A two-helix minibinder against sigma-70 region 2 from Prevotellaceae

The starting design was a 64-residue minibinder that laid two helices against a mostly helical surface of its target, sigma-70 region 2 from Prevotellaceae.

Target sequence: MQTDKATAETLFNTHRNKMYVLALIMLHDAAEAQDAVSEVFMHIVGNGTEIQPERAESYLLTCVRNQCLKAIRSMQLKEKVRKLLPIGDSVEMIPFEEQTDRLQMVLEYSSNEFTKQTYRIFRMRYEQHLSYKKIAEQLRISEAAVYKHLAQALLKLKKHFNP

Starting design: MSEKLEEIRIEVIFFLSEITDLEESGGALDSPEDKEEYNFLWKQVNELLDEFMKVMKEEEEEEQ

Computed backbone of the complex, before any changes:
Amino acid sequence: MQTDKATAETLFNTHRNKMYVLALIMLHDAAEAQDAVSEVFMHIVGNGTEIQPERAESYLLTCVRNQCLKAIRSMQLKEKVRKLLPIGDSVEMIPFEEQTDRLQMVLEYSSNEFTKQTYRIFRMRYEQHLSYKKIAEQLRISEAAVYKHLAQALLKLKKHFNP
Amino acid sequence: MSEKLEEIRIEVIFFLSEITDLEESGGALDSPEDKEEYNFLWKQVNELLDEFMKVMKEEEEEEQ
């Protein structure tokens, strides 16, 4: 059964502020965030997508995230500078010695400033490429605990290296 | 944006990136474990968005 425009407007008005905040967080641009939310609304109305009210919030947030990812992908060629941060197939020339020094600084900071458990989890994730589930199983902790350690570690790195 | 809002934003972005990684590494999200992890990650995002909105509202009221 298709959702008519009046029903879609009601569901959007209920959830639009949270949709906007998610888009604002992802795009860091108020106008782009407003455009992403509007695009989701027009798509749902245009296709007559059926939305169960009890699942509306999760569905709409998923749609907004997907719309924001689409916008981000369309911008990547214009924002090559962001790809020059440490992930590195850079047009800008960073000498090999400087790349090694930056990695060493991250590893030294991590080994000194993370707790032993956080540092262990960080290395399991980013050096050994283990899934969060596998890390949780090996350490006999919950996946929530793994995520909390990694989120805190990355926050510390961002504050230290990208103030 | 206040320091508190920026901290919440970084956590939201972290969990969103984990959702992306799960989608790309797991394919169709067919297993019950992948679906549980996907739902857990979205639950974290949803709770952080509620917190972000609450802090935004509190800071706007303080400016008045």
């Amino acid at each position: 059964m298709q959702t008519d425009k009046a029903t879609a407007e009601t569901l959007f008005n209920t959830h639009r502020n949270k949709m906007y905040v998610l888009a604002l967080i992802m795009l860091h641009d108020a106008a782009e965030a407003q455009d992403a939310v509007s695009e989701v609304f027009m798509h749902i109305v245009g296709n007559g997508t059926e939305i169960q009210p009890e699942r509306a919030e999760s569905y709409l947030l998923t749609c907004v995230r997907n719309q924001c990812l689409k916008a981000i992908r369309s911008m990547q060629l214009k924002e090559k500078v962001r790809k020059l941060l440490p992930i590195g197939d850079s047009v800008e020339m960073i000498p090999f010695e400087e790349q090694t020094d930056r990695l060493q600084m991250v590893l030294e900071y991590s080994s000194n400033e993370f707790t032993k458990q956080t540092y262990r989890i960080f290395r399991m994730r980013y050096e050994q490429h283990l899934s969060y589930k596998k890390i949780a199983e090996q350490l006999r902790i919950s996946e929530a605990a793994v995520y909390k350690h990694l989120a805190q570690a990355l926050l510390k790195l961002k504050k230290h290296f990208n103030p | 944006m206040s320091e508190k809002l920026e901290e919440i934003r970084i956590e939201v972005i972290f969990f969103l990136s984990e959702i992306t990684d799960l989608e790309e590494s797991g394919g169709a999200l067919d297993s019950p474990e992948d679906k549980e992890e996907y739902n857990f990650l979205w639950k974290q995002v949803n709770e952080l968005l509620d917190e972000f909105m609450k802090v935004m509202k509190e800071e706007e009221e303080e400016e008045q």

The binder met two stretches of the target. Its V12, I13, L16, W42, L49, F52 and M53 covered a largely nonpolar patch around target V21, L22, I25 and L61, bordered by K18 and R65. Its F14, F15, F40 and L41 gathered around target Y147.

All structures and outcomes here were computed, not measured. Each candidate was compared with the baseline, the best design up to that point.

The first candidate combined E3A and M53F. E3 had grazed target K159, and M53 had rested against target N17, K18 and V21. The pair is worth a look because it impaired predicted binding. A3 made no lasting contact, and F53 kept N17 and V21 but lost K18. A rigid ring may have fitted less well than flexible methionine.

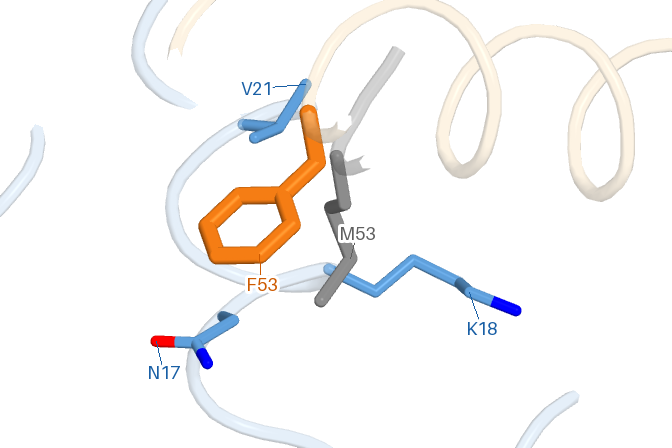
M53F beside target N17, K18 and V21, with the old side chain gray, the new one orange and target residues blue. Here and below, any dashes link polar atoms that lie close in one sampled model; some don't hold up in repeat predictions, and the text doesn't count them.

Next came D21A and Y38V. D21 had no stable partner, and Y38 had only brushed target T62. In the model, this variant behaved as a binder equivalent to the baseline, which stayed in place. Neither new residue engaged the target, and although a few contacts disappeared elsewhere, both positions appeared peripheral.

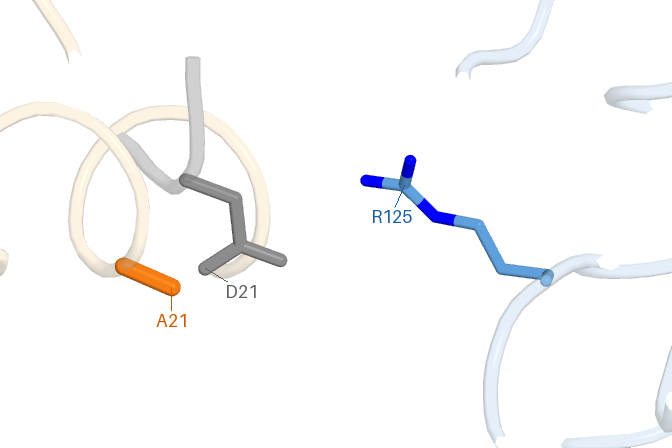
D21A near target R125.

T20I and L41V changed a threonine hydrogen-bonded to target R65 and a leucine lying against target Y147. The variant's predicted affinity decreased. I20 moved onto target L69, and V41 onto target Y132. Isoleucine has no hydroxyl to offer R65 and valine has a shorter reach than leucine, so either could have been responsible.

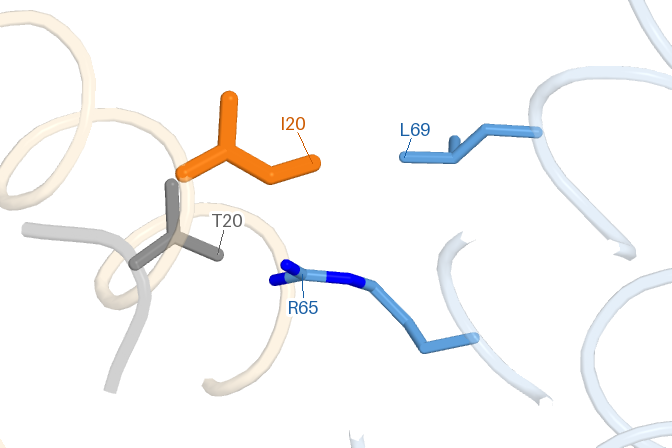
T20I with target R65 and L69.

L16T and E37M followed. L16 had nestled against target L22 and M26, while E37 had hydrogen-bonded to target Y147 near the like-charged E143. Frankly, the prediction looked like a large step backward. The binder shifted, with T16 against target R65 and M37 against Y147 and A151. Losing a nonpolar anchor and a hydrogen bond together may have let it slide.

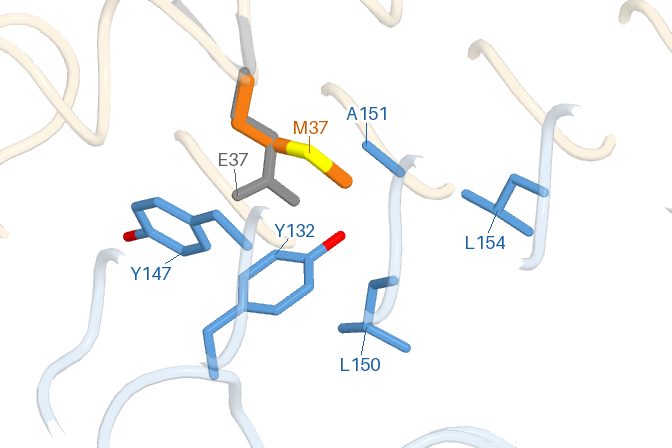
E37M among target Y132, Y147, L150, A151 and L154, with the old binder overlaid on the new pose.

D21A returned with E23R. D21 had no regular contact, whereas E23 had formed a salt bridge with target R65. This candidate merits attention because predicted binding hardly moved, leaving the baseline unchanged. Neither A21 nor R23 held on to the target. The salt bridge therefore seemed dispensable, as is common where water competes for charged groups.

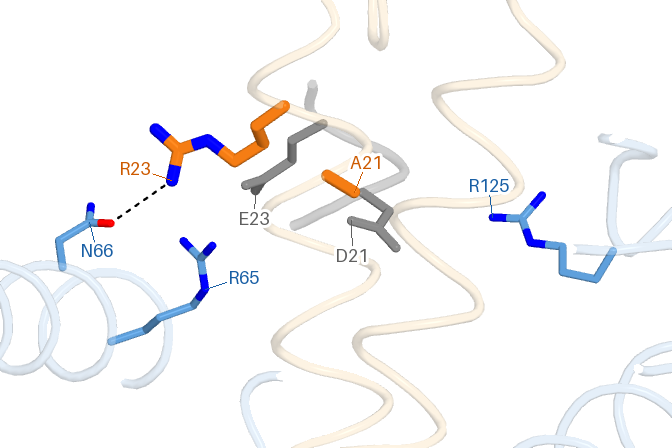
E23R and D21A near target R65, N66 and R125.

V12F and L49E both faced the nonpolar patch, where V12 had touched target I25 and L49 had sat among target K18, V21, L22 and L61. The variant behaved as a severely compromised binder in the model. F12 spread across L22, I25 and M26. E49 gained a salt bridge to K18 and touched V21 and I25, but left L22 and L61. A charge among hydrocarbon side chains was probably costly, though the bulky ring may also have displaced its neighbors.

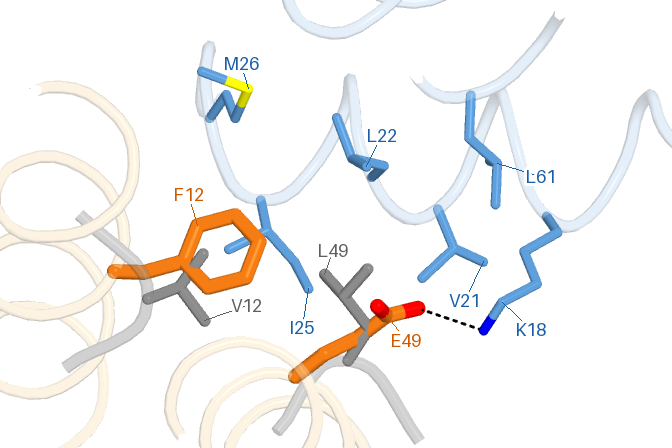
L49E and V12F against target K18, V21, L22, I25, M26 and L61.

D50F and F52V replaced an aspartate salt-bridged to target K18 and a ring covering target V21 and I25. Predicted affinity fell sharply. The model could not place the binder reliably, so no new contacts could be read. Giving up both a charge pair and nonpolar coverage was a plausible cause.

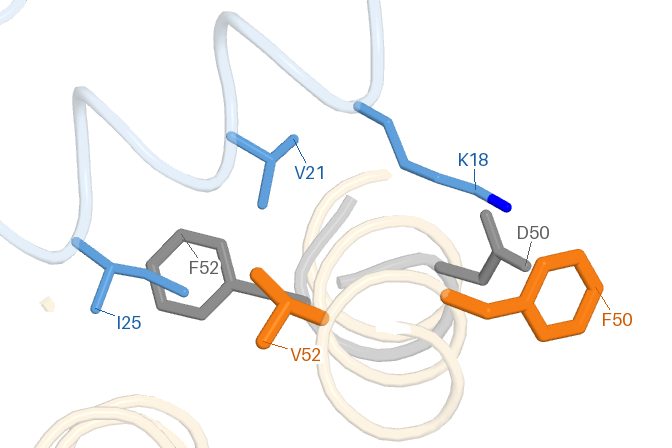
F52V and D50F with target K18, V21 and I25.

Another candidate joined E7R to F52G. E7 had made a salt bridge with target K159, and F52 had lain over target V21 and I25. Plainly put, it looked like a major setback in the prediction. No trustworthy arrangement emerged. Glycine removes the side chain and tends to destabilize helices, while arginine could have repelled K159.

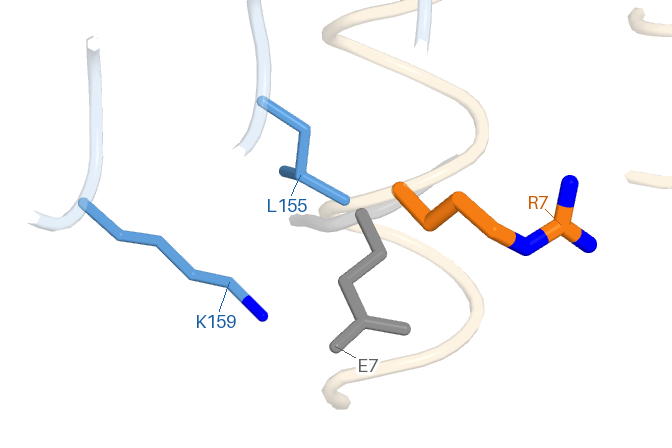
E7R near target L155 and K159.

D50E and F52V revisited the partners of target K18 and of target V21 and I25, respectively. The combination is instructive because it greatly impaired predicted binding. E50 preserved the K18 salt bridge but approached the negatively charged target E57, and V52 reached V21 without reaching I25. Every candidate that shrank F52 had fared badly, suggesting that the ring mattered, although it was never changed alone.

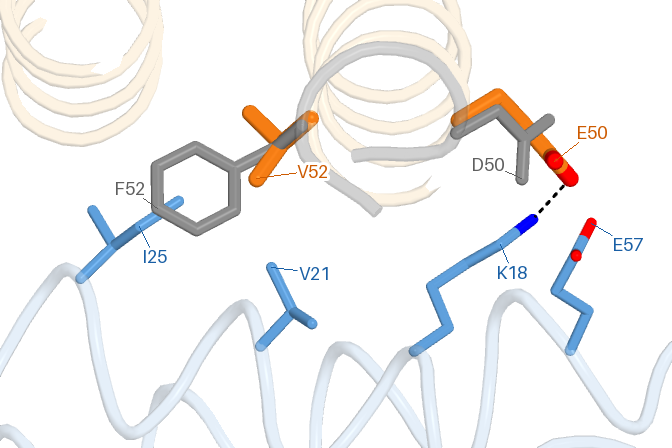
D50E and F52V beside target K18, V21, I25 and E57.

E3F and I19K altered residues that had only skimmed target K159 and R65, respectively. The modelled variant behaved as a much poorer binder. F3 settled against target R102, K19 stayed at the edge of R65, and the binder lost its E7 salt bridge and the contact between F14 and target A151. Lysine near arginine may have been unfavorable, but the contacts did not fully explain so large a drop.

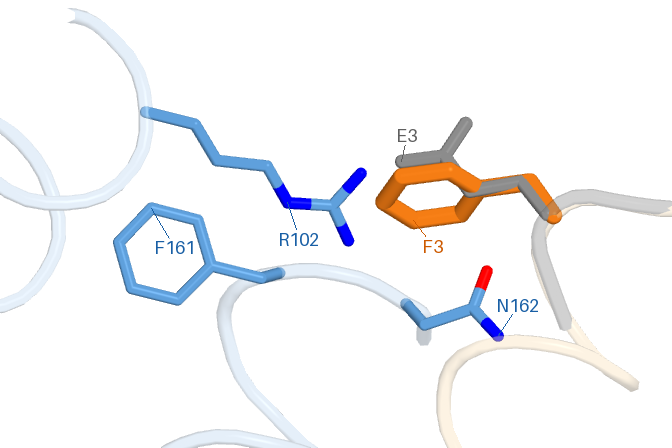
E3F near target R102, F161 and N162, with the old binder overlaid on the new pose.

F15Y and E18Q came next. F15 had leaned on target Y147, while E18 had salt-bridged to target R125 and both rested on and hydrogen-bonded to target Y132. The variant's predicted affinity increased, and it became the baseline. Y15 stayed on Y147. Q18 gave up the salt bridge but kept its hold on Y132 and also reached Y147. A neutral amide may have suited the space between these rings better than a charge, though the added hydroxyl of Y15 could also have helped.

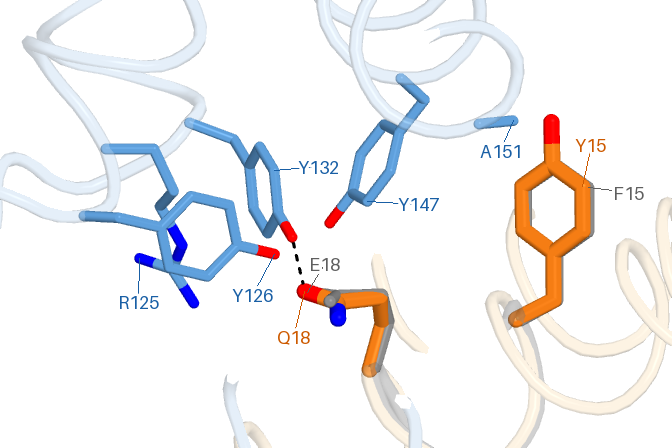
E18Q and F15Y among target R125, Y126, Y132, Y147 and A151.

On that background, E23K and W42Q replaced the salt-bridge partner of target R65 and a tryptophan spanning target L22, L61, T62 and R65. Honestly, the mutant looked like a long step backward in the model. K23 sat near the like-charged R65, and Q42 merely brushed target S58 and T62. Since E23R had been tolerated, the missing tryptophan was the likelier cause, with repulsion perhaps adding to it.

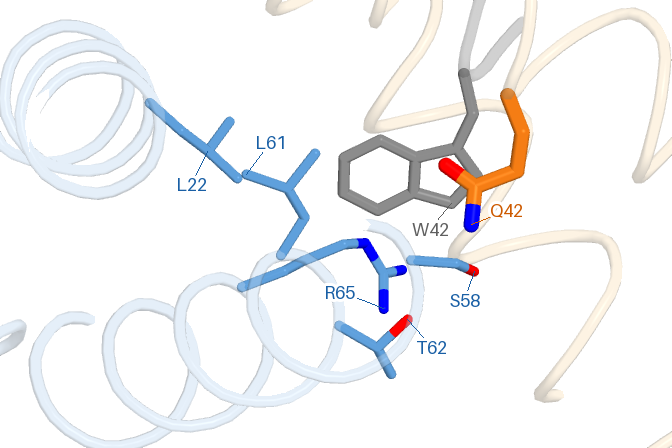
W42Q with target L22, S58, L61, T62 and R65.

Y38E and L49A changed a tyrosine at the edge of target T62 and the leucine among target K18, V21, L22 and L61. This pair deserves a look because it weakened predicted binding. E38 found no partner, and A49 retained only K18. Y38V had been tolerated, so the gap left by alanine was the more probable explanation.

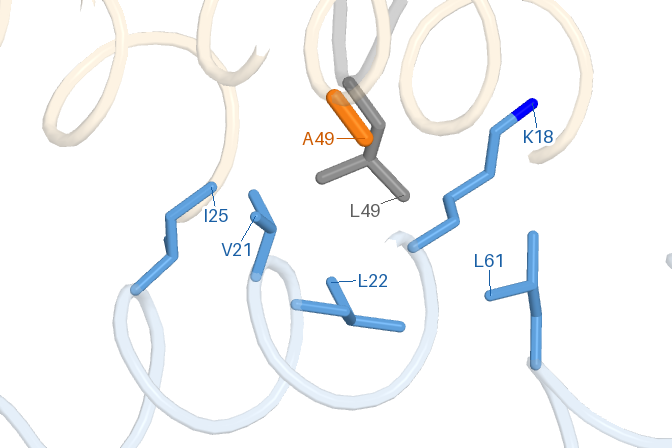
L49A facing target K18, V21, L22, I25 and L61.

I10Q and E36Y involved an isoleucine against target L155 and K158 and a glutamate with no settled contact. The variant behaved as an improved binder in the model and became the new baseline. Q10 kept only L155, Y36 lightly touched target E143, and some contacts elsewhere disappeared. Removing a negative charge near E143 might have helped, but the contacts offered no clear explanation.

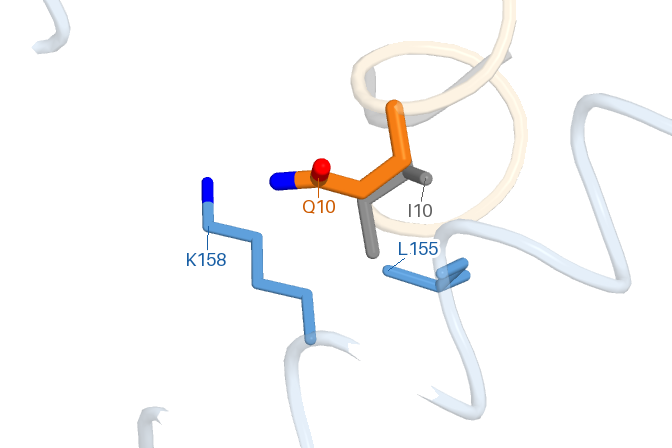
I10Q beside target L155 and K158.

D21E and W42M were then tried. D21 still lacked a partner, and W42 still spanned target L22, L61, T62 and R65. Predicted affinity decreased. E21 grazed target R125 and M42 held only L61, and new contacts elsewhere did not compensate. Like glutamine, methionine probably could not cover the surface that the broad tryptophan ring had.

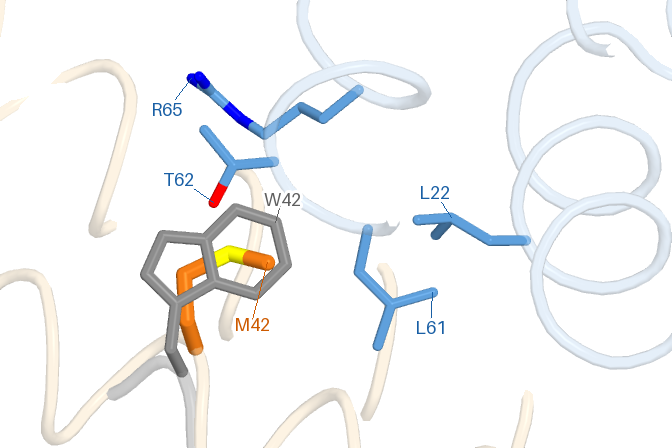
W42M with target L22, L61, T62 and R65.

L16R and Y36F changed the leucine on target L22 and M26 and the tyrosine just touching target E143. Candidly, the prediction looked like a large step backward. The model gave no dependable placement for the binder. Forcing a charged arginine into the nonpolar patch seemed a likelier cause than removing a peripheral hydroxyl.

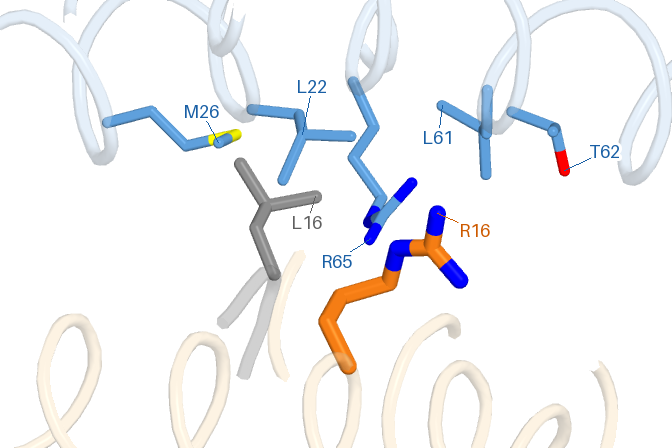
L16R near target L22, M26, L61, T62 and R65.

The best design overall carried I10Q, F15Y, E18Q and E36Y. It was predicted to bind better than the starting design, with a confidently modelled interface.

Final design: MSEKLEEIRQEVIFYLSQITDLEESGGALDSPEDKYEYNFLWKQVNELLDEFMKVMKEEEEEEQ

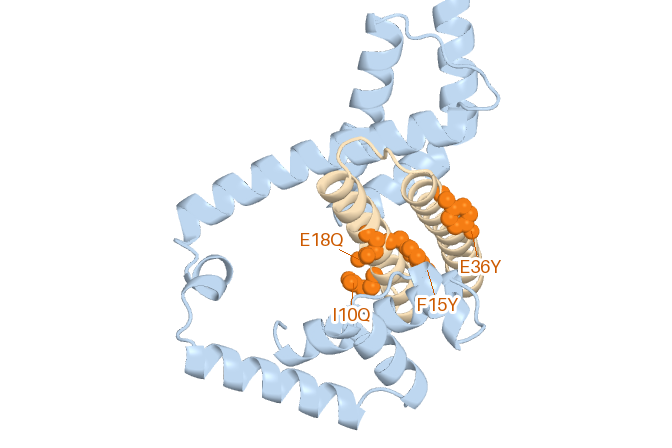
The final complex, with the target pale blue, the binder pale orange and the side chains that differ from the start shown as orange spheres.

Because substitutions came in pairs, lessons about single positions remain inferences. The predictions favored thorough nonpolar coverage of target V21, L22, I25, M26 and L61, with leucines at binder positions 16 and 49, tryptophan at 42 and phenylalanine at 52. Around target Y147 and Y132, they favored a design with aromatic F14, Y15 and F40 beside a neutral, hydrogen-bonding Q18. Binder Q10 and Y36 were favored together, for unclear reasons.

The best design also kept binder T20 bonded to target R65, E37 to Y147 and D50 to K18, along with L41 and M53, whereas positions 21, 23 and 38 tolerated some change. Above all, the predictions argued against shrinking the large nonpolar side chains or putting charges in their place, even when doing so added a salt bridge.